Nanobody design against a Microbacteriaceae thioredoxin family protein

The target was a thioredoxin family protein from Microbacteriaceae, possibly a single domain of it.

Target sequence: MKLLFFASSFCEPCIQTRAVLDQASTLVPALTIAELDAVSHEAEAERAGIRSTPTVIVLDQDDAEVFRAEGVPTLNQVLVALAKAV

Starting nanobody, numbered sequentially along the chain: QVQLVESGGGSVQAGGSLRLSCAASGNTSSLYEMGWFRQGPGKEREGVASIFTDFGIPYYTDSVKGRFTISQDNAKNTIYLQMNSLKPEDTAMYFCAGSSSGLLREGEEEQFDYWGRGTQVTVSS

In silico complex, binder last:
Amino acid sequence: MKLLFFASSFCEPCIQTRAVLDQASTLVPALTIAELDAVSHEAEAERAGIRSTPTVIVLDQDDAEVFRAEGVPTLNQVLVALAKAV
Amino acid sequence: QVQLVESGGGSVQAGGSLRLSCAASGNTSSLYEMGWFRQGPGKEREGVASIFTDFGIPYYTDSVKGRFTISQDNAKNTIYLQMNSLKPEDTAMYFCAGSSSGLLREGEEEQFDYWGRGTQVTVSS
């Protein structure tokens, strides 16, 4: 299971989101999270249609997007999305 | 355990090219990030380039963007660093590093659990 986390420097909501994702990773051992700085990864951010940070995207086994949150997601939202991603 | 073995280092004149390889062996299925660090004379070790192996997303430090390219083989057990337009300031011991952490953050040396012995790159003027 793969999750993209787009973040930026000096971003208080990104700190909150990172804490949620750290919790999700302890609960779901097969979860891989790539944290991408949206400025340093401008091409990836444009390709993903990132409009703000934080943005969290969950991918299924075929790399298809099954969930997106703009802003700070709840742990429950993340866990439900991971279940859909199988 | 994972073992990392670098190759491809050597001496080259400024403007030249070198290609580094790093082969991983052992329990490599849990390597989620691999990359290159370097340490020049009198300098601290710094990140050069890395790749999130399952995502295929590369990262480069600013001083090498446009000159260096990181890539991986299909099995994701070997990474390469193509170094073009080399400068004397690129002279350093180059280390391959690997991380088994599923929480991938760019350029953080602390994330890397496995380290190679290093290969010397020397660029003369």

All structures and outcomes described here are computed predictions, plausible but never checked by measurement.

The first trial made the substitution G102F in the binder's CDR3, where the glycine formed a backbone-to-backbone hydrogen bond with target strand residue I33. The variant scored below the starting design, which remained the running best. F102 kept that bond but added no packing. Binder L104 lost its contact with target T32, although the backbone of binder P58 gained a hydrogen bond to target H41. A rigid aromatic ring may have been hard to accommodate here.

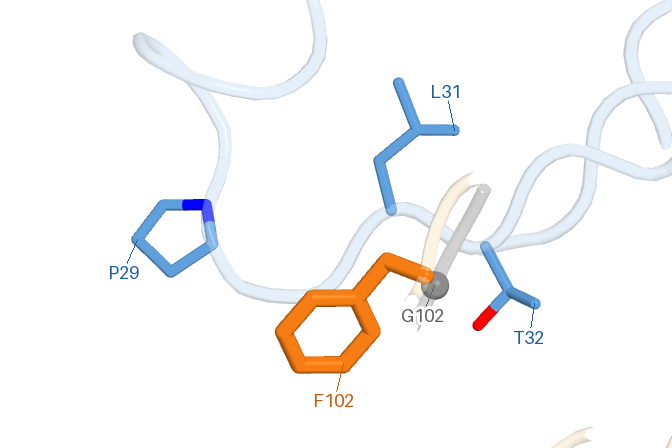
G102F near target P29, L31 and T32, with the old side chain in gray, the new one in orange and target residues in blue. Here and below, any dashes link polar atoms that lie close in one sampled model; the text goes by what most predictions agree on, which may be fewer bonds.

Trial 2 combined L103I and R105Y in CDR3. Binder L103 lay against target S25 and I33, while R105 formed salt bridges with target D22 and E35 and sat close to the like-charged R18. The pair scored far below the running best. No reliable binding pose emerged, so the loss could have come from the altered shape at 103, the missing charge at 105, or both.

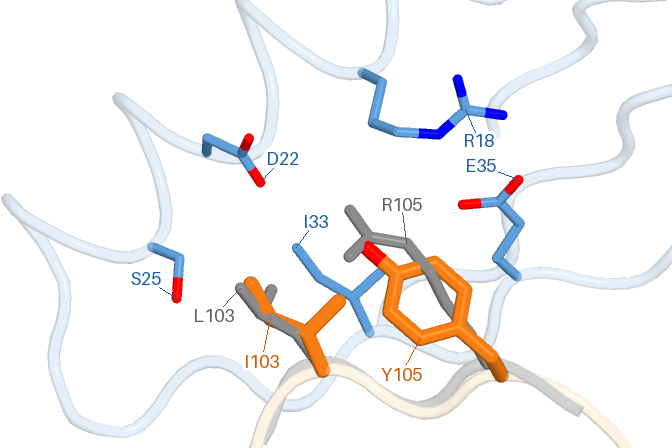
L103I and R105Y with target R18, D22, S25, I33 and E35.

Trial 3 paired D54E in CDR2 with E106Q in CDR3. Binder D54 had a backbone hydrogen bond with target K2, and E106 both hydrogen-bonded to and rested on target H41. This design also scored below the running best. E54 preserved the K2 bond, but Q106 only grazed target E35 and H41, and binder L104 lost its packing on target T32. Those weakened contacts may have mattered, though neither substitution was tested alone.

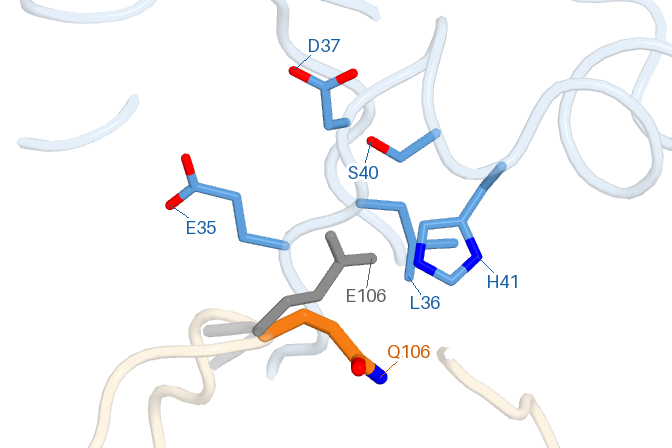
E106Q with target E35, L36, D37, S40 and H41.

In trial 4, P58T replaced a CDR2 proline that made only glancing contact with target H41 and E44. It scored above the starting design and became the running best. T58 merely brushed H41, and binder F55 stopped packing on target L3, so the contacts did not explain the gain.

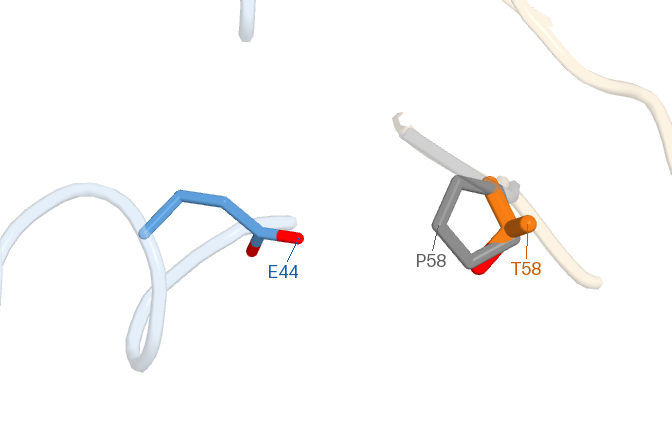
P58T beside target E44.

Trial 5 introduced I57V and G102Y. Binder I57, in CDR2, packed against target L36, and G102 held its backbone bond to target I33. The result fell far below the running best, and the model could not place the binder with confidence. Valine offered less hydrophobic surface, and tyrosine may have shared the earlier phenylalanine's difficulty at 102, but their effects could not be separated.

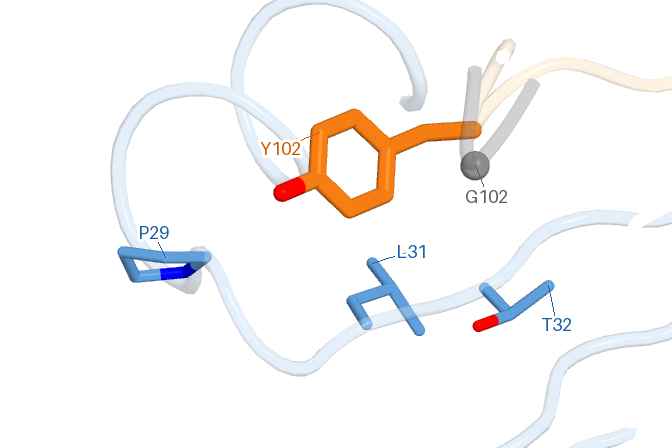
G102Y with target P29, L31 and T32.

Trial 6 changed two CDR2 phenylalanines with F52H and F55W. Binder F52 covered target A34 and L36, and F55 spanned target K2, L4, T32 and A34. Together the substitutions scored far below the running best. There was no dependable pose to inspect. A more polar ring at 52 or a larger one at 55 could have spoiled the fit against the target's strands.

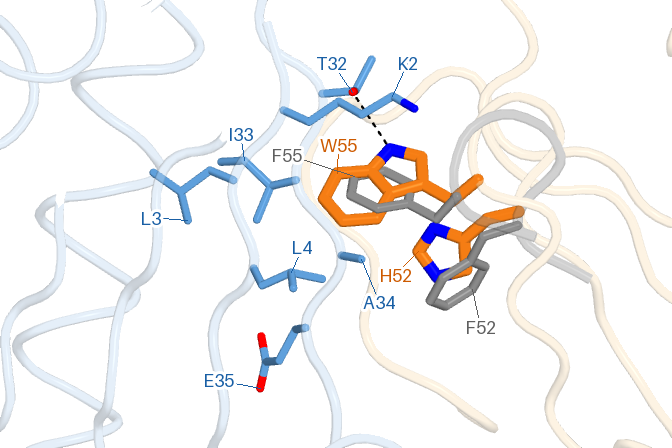
F52H and F55W with target K2, L3, L4 and T32 through E35.

D54F, in trial 7, replaced the binder aspartate that had the backbone hydrogen bond with target K2. Its score was far below that of the running best. The complex again lacked a trustworthy pose. A bulky hydrophobic ring may have suited the lysine's surroundings poorly, or disturbed the shape of CDR2.

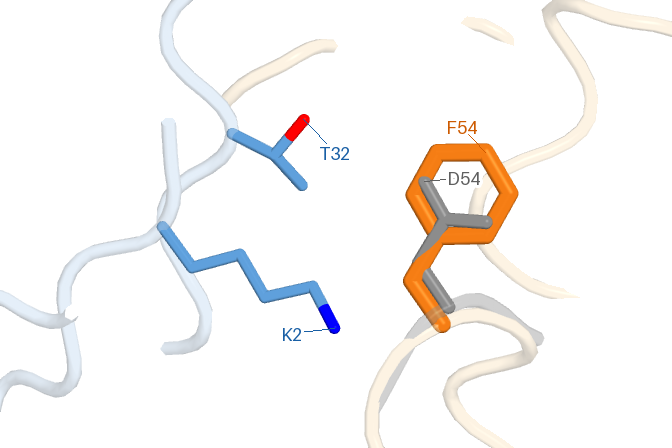
D54F near target K2 and T32.

Trial 8 tested L103T, at a binder leucine that packed on target I33 in the running best. The threonine variant scored below it. T103 still reached I33, but neighboring binder L104 no longer packed on that residue. The smaller, more polar side chain probably filled the space less well.

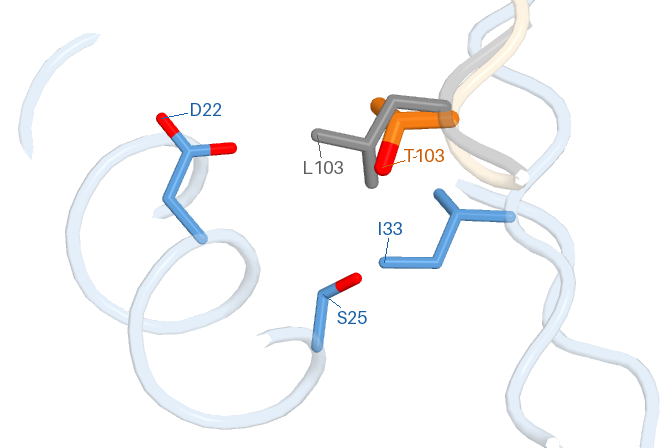
L103T with target D22, S25 and I33.

Trial 9 made L103A, replacing the same leucine and its contact with target I33. This one scored far below the running best. A103 still touched I33 and binder F55 gained a contact there, while binder L104 lost its own. The larger drop with the smaller residue suggested that side-chain volume mattered at 103.

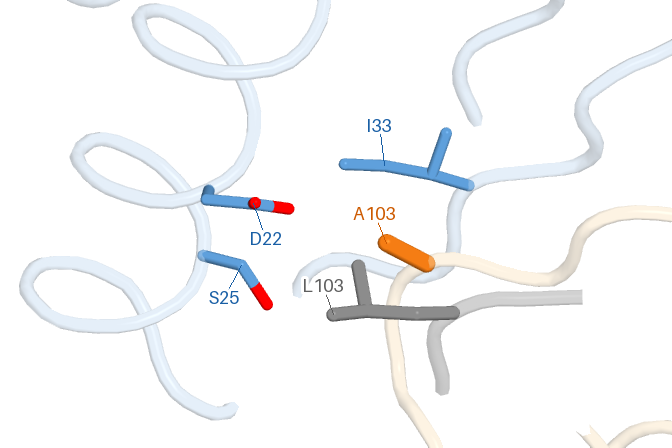
L103A with target D22, S25 and I33.

Trial 10 exchanged that leucine, still packed on target I33, for tryptophan. L103W scored above the running best and took its place. W103 reached target strand residues F5 and I33 and helix residues R18, L21 and D22, and it hydrogen-bonded to target E35. Binder L104 lost its I33 packing here too, so that loss alone was unlikely to explain the two previous results. The indole appeared to fill a space between helix and sheet while offering its NH to an acidic partner.

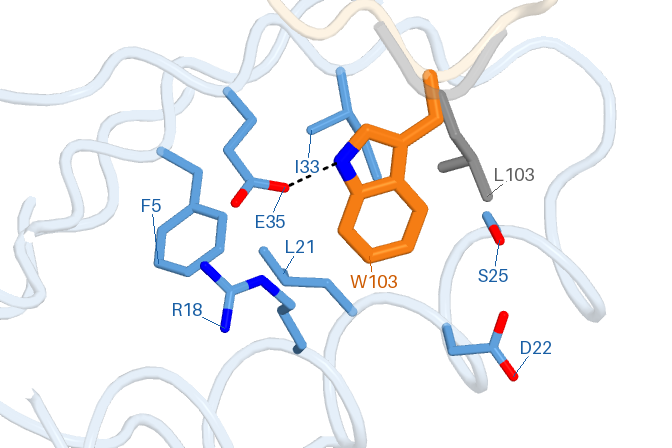
L103W among target F5, R18, L21, D22, S25, I33 and E35.

Trial 11 combined F52L and G102L. Binder F52 rested on target A34 and L36, and G102 made the backbone bond to target I33. The design scored about level with the running best and was not kept. L52 barely reached its two partners, while L102 retained the backbone bond. Either both leucines were tolerated or one offset the other.

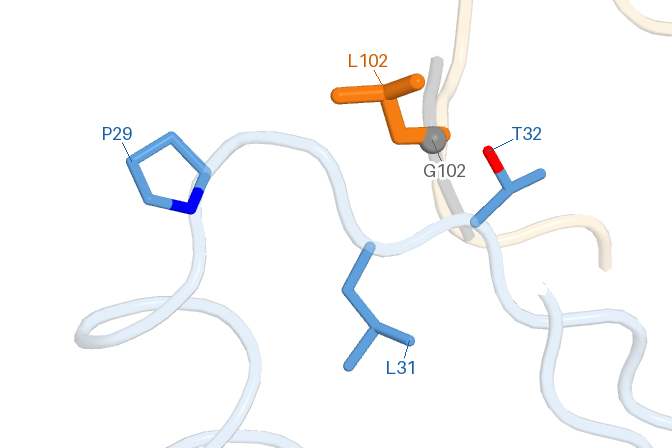
G102L with target P29, L31 and T32.

Trial 12 made L104N in CDR3. The binder's leucine packed on target T32 and formed backbone-to-backbone hydrogen bonds with target I33 and E35, like an added strand. The substitution dropped the score far below the running best. N104 kept both bonds but lost the T32 packing, suggesting that backbone pairing needed the support of a hydrophobic side chain.

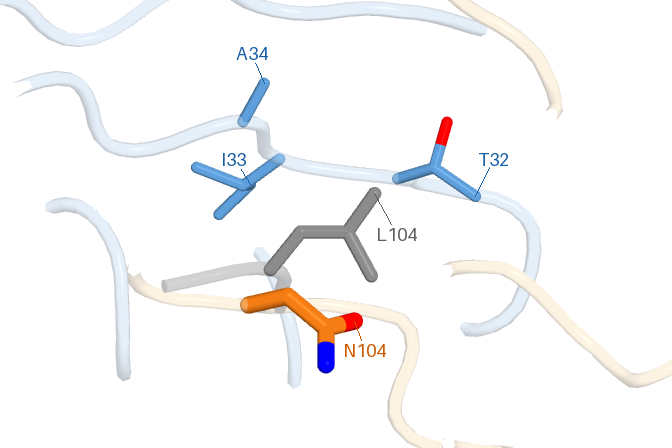
L104N beside target T32, I33 and A34.

In trial 13, E106T replaced the binder glutamate that hydrogen-bonded to target H41. The score was essentially unchanged, and the glutamate stayed. T106 also hydrogen-bonded to H41 and packed against it, so a short hydroxyl side chain seemed able to do the job without a charge.

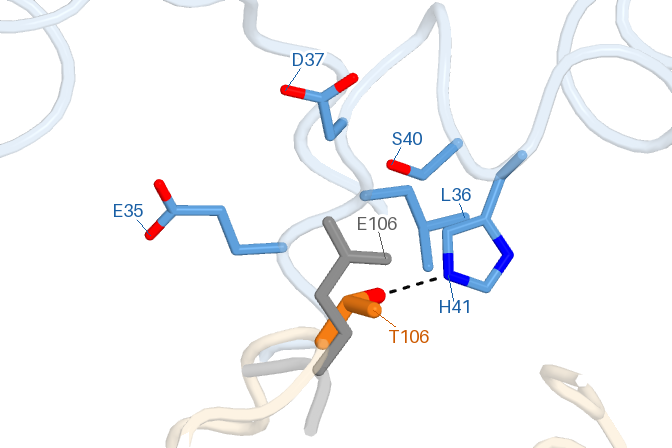
E106T with target E35, L36, D37, S40 and H41.

Trial 14 tested I57D, at a binder isoleucine then packed against target L36 and E44. The aspartate variant came in far below the running best. D57 lost that packing and placed a negative charge near E44, and binder D54 lost its backbone bond with target K2. Charge repulsion and the loss of hydrophobic contact probably both contributed.

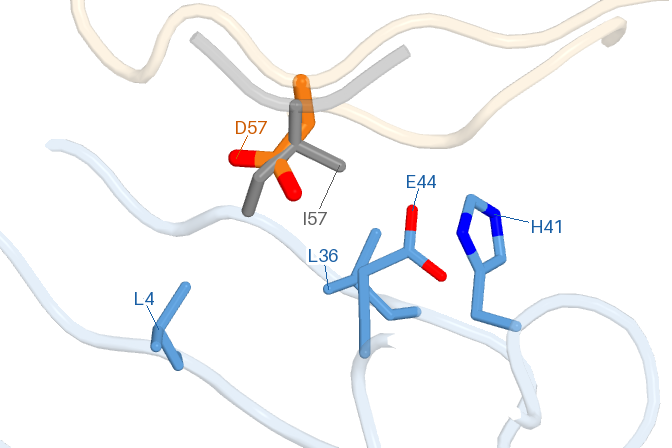
I57D with target L4, L36, H41 and E44.

Trial 15 made F55L, where the binder's ring then lay across target K2, L3, L4, T32 and A34. It scored below the running best. L55 only skimmed target K2, L4 and D63, while binder D54 traded its backbone bond with K2 for packing and a salt bridge. That new charge pair apparently could not make up for the broad, flat contact of phenylalanine.

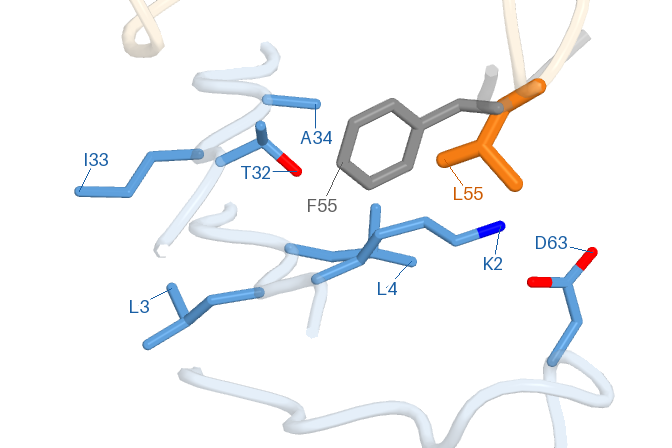
F55L with target K2, L3, L4, T32, I33, A34 and D63.

Trial 16 paired G102K with E106A. Binder G102 had its backbone bond to target I33, and E106 its hydrogen bond to target H41. Scoring above the running best, the pair was carried forward. K102 kept the I33 bond and added a hydrogen bond to the backbone of target loop residue P29. A106 hardly touched H41, but the backbone of binder T58 gained a hydrogen bond to it. The lysine's flexible reach may have helped, although neither substitution could be credited alone.

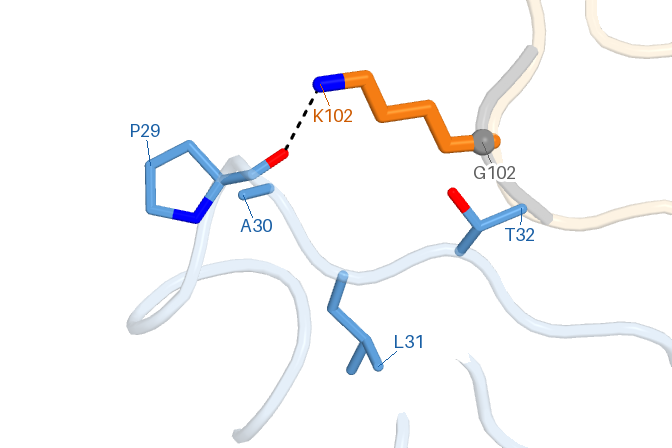
G102K with target P29, A30, L31 and T32.

Trial 17 made R105I. The binder's arginine packed on and salt-bridged to target E35, while lying near the positive target R18. The variant scored roughly the same as the running best, which kept its arginine. I105 still packed on E35, and binder F55 gained contact with target I33. Losing the salt bridge may have been balanced by relief of repulsion from R18.

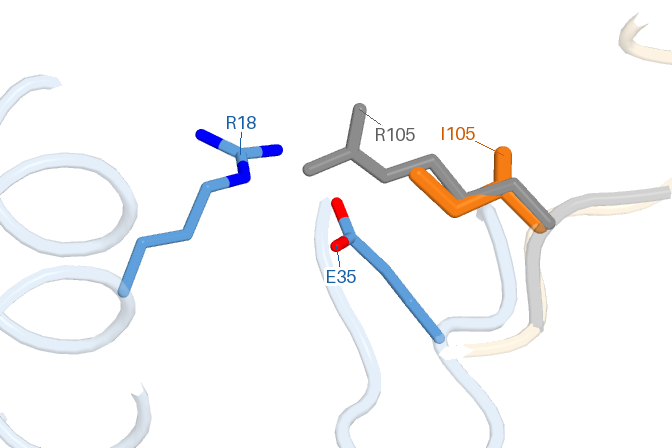
R105I with target R18 and E35.

Trial 18 combined A106S and G107L in CDR3. Binder A106 made only slight contact with target H41, and G107 had no stable contact with the target. The combination scored above the running best and replaced it. S106 hydrogen-bonded to H41, and binder Y59 gained packing on target S40, while binder T58 lost its backbone bond to H41. L107 still made no lasting target contact. The restored bond at 106 or an effect of leucine on loop shape could have been responsible.

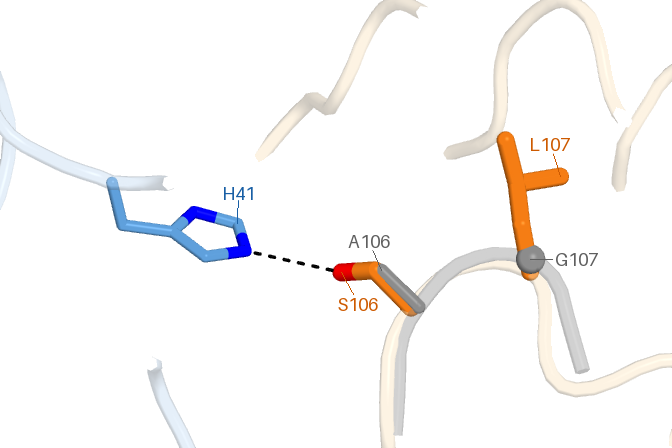
A106S and G107L near target H41.

That design was the overall best. It carried P58T, G102K, L103W, E106S and G107L, scored far above the start and had a confidently predicted interface.

Final sequence: QVQLVESGGGSVQAGGSLRLSCAASGNTSSLYEMGWFRQGPGKEREGVASIFTDFGITYYTDSVKGRFTISQDNAKNTIYLQMNSLKPEDTAMYFCAGSSSKWLRSLEEEQFDYWGRGTQVTVSS

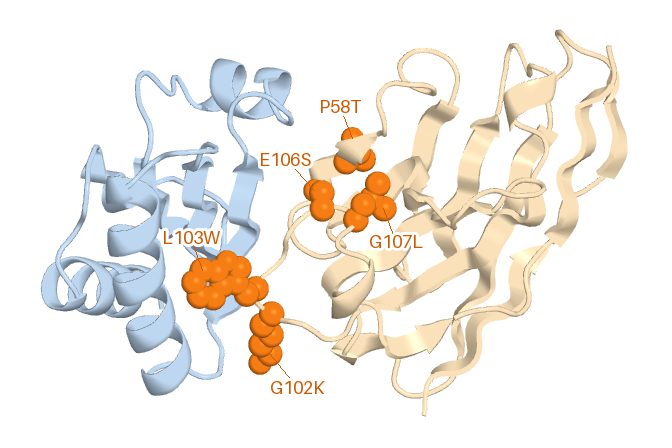
The whole final complex, with the target in pale blue, the binder in pale orange and side chains that differ from the start as orange spheres.

Overall, the predictions favored a CDR3 that paired its backbone, at binder positions 102 and 104, with target I33 and E35. Tryptophan at 103 did best, reaching between the target's helix and sheet, and leucine at 104 supplied hydrophobic packing on target T32. In CDR2, the favored design covered target L4, T32, A34 and L36 with binder F52, F55 and I57, and kept D54 beside target K2. Lysine at 102 and serine at 106 added hydrogen bonds to target P29 and H41, though each arrived with a second substitution. Threonine was preferred to proline at 58 for no evident reason, and charge appeared dispensable at 105 and 106. The predictions argued against small residues at 103, asparagine at 104, leucine at 55, phenylalanine at 54 or 102, and a negative charge at 57 next to target E44.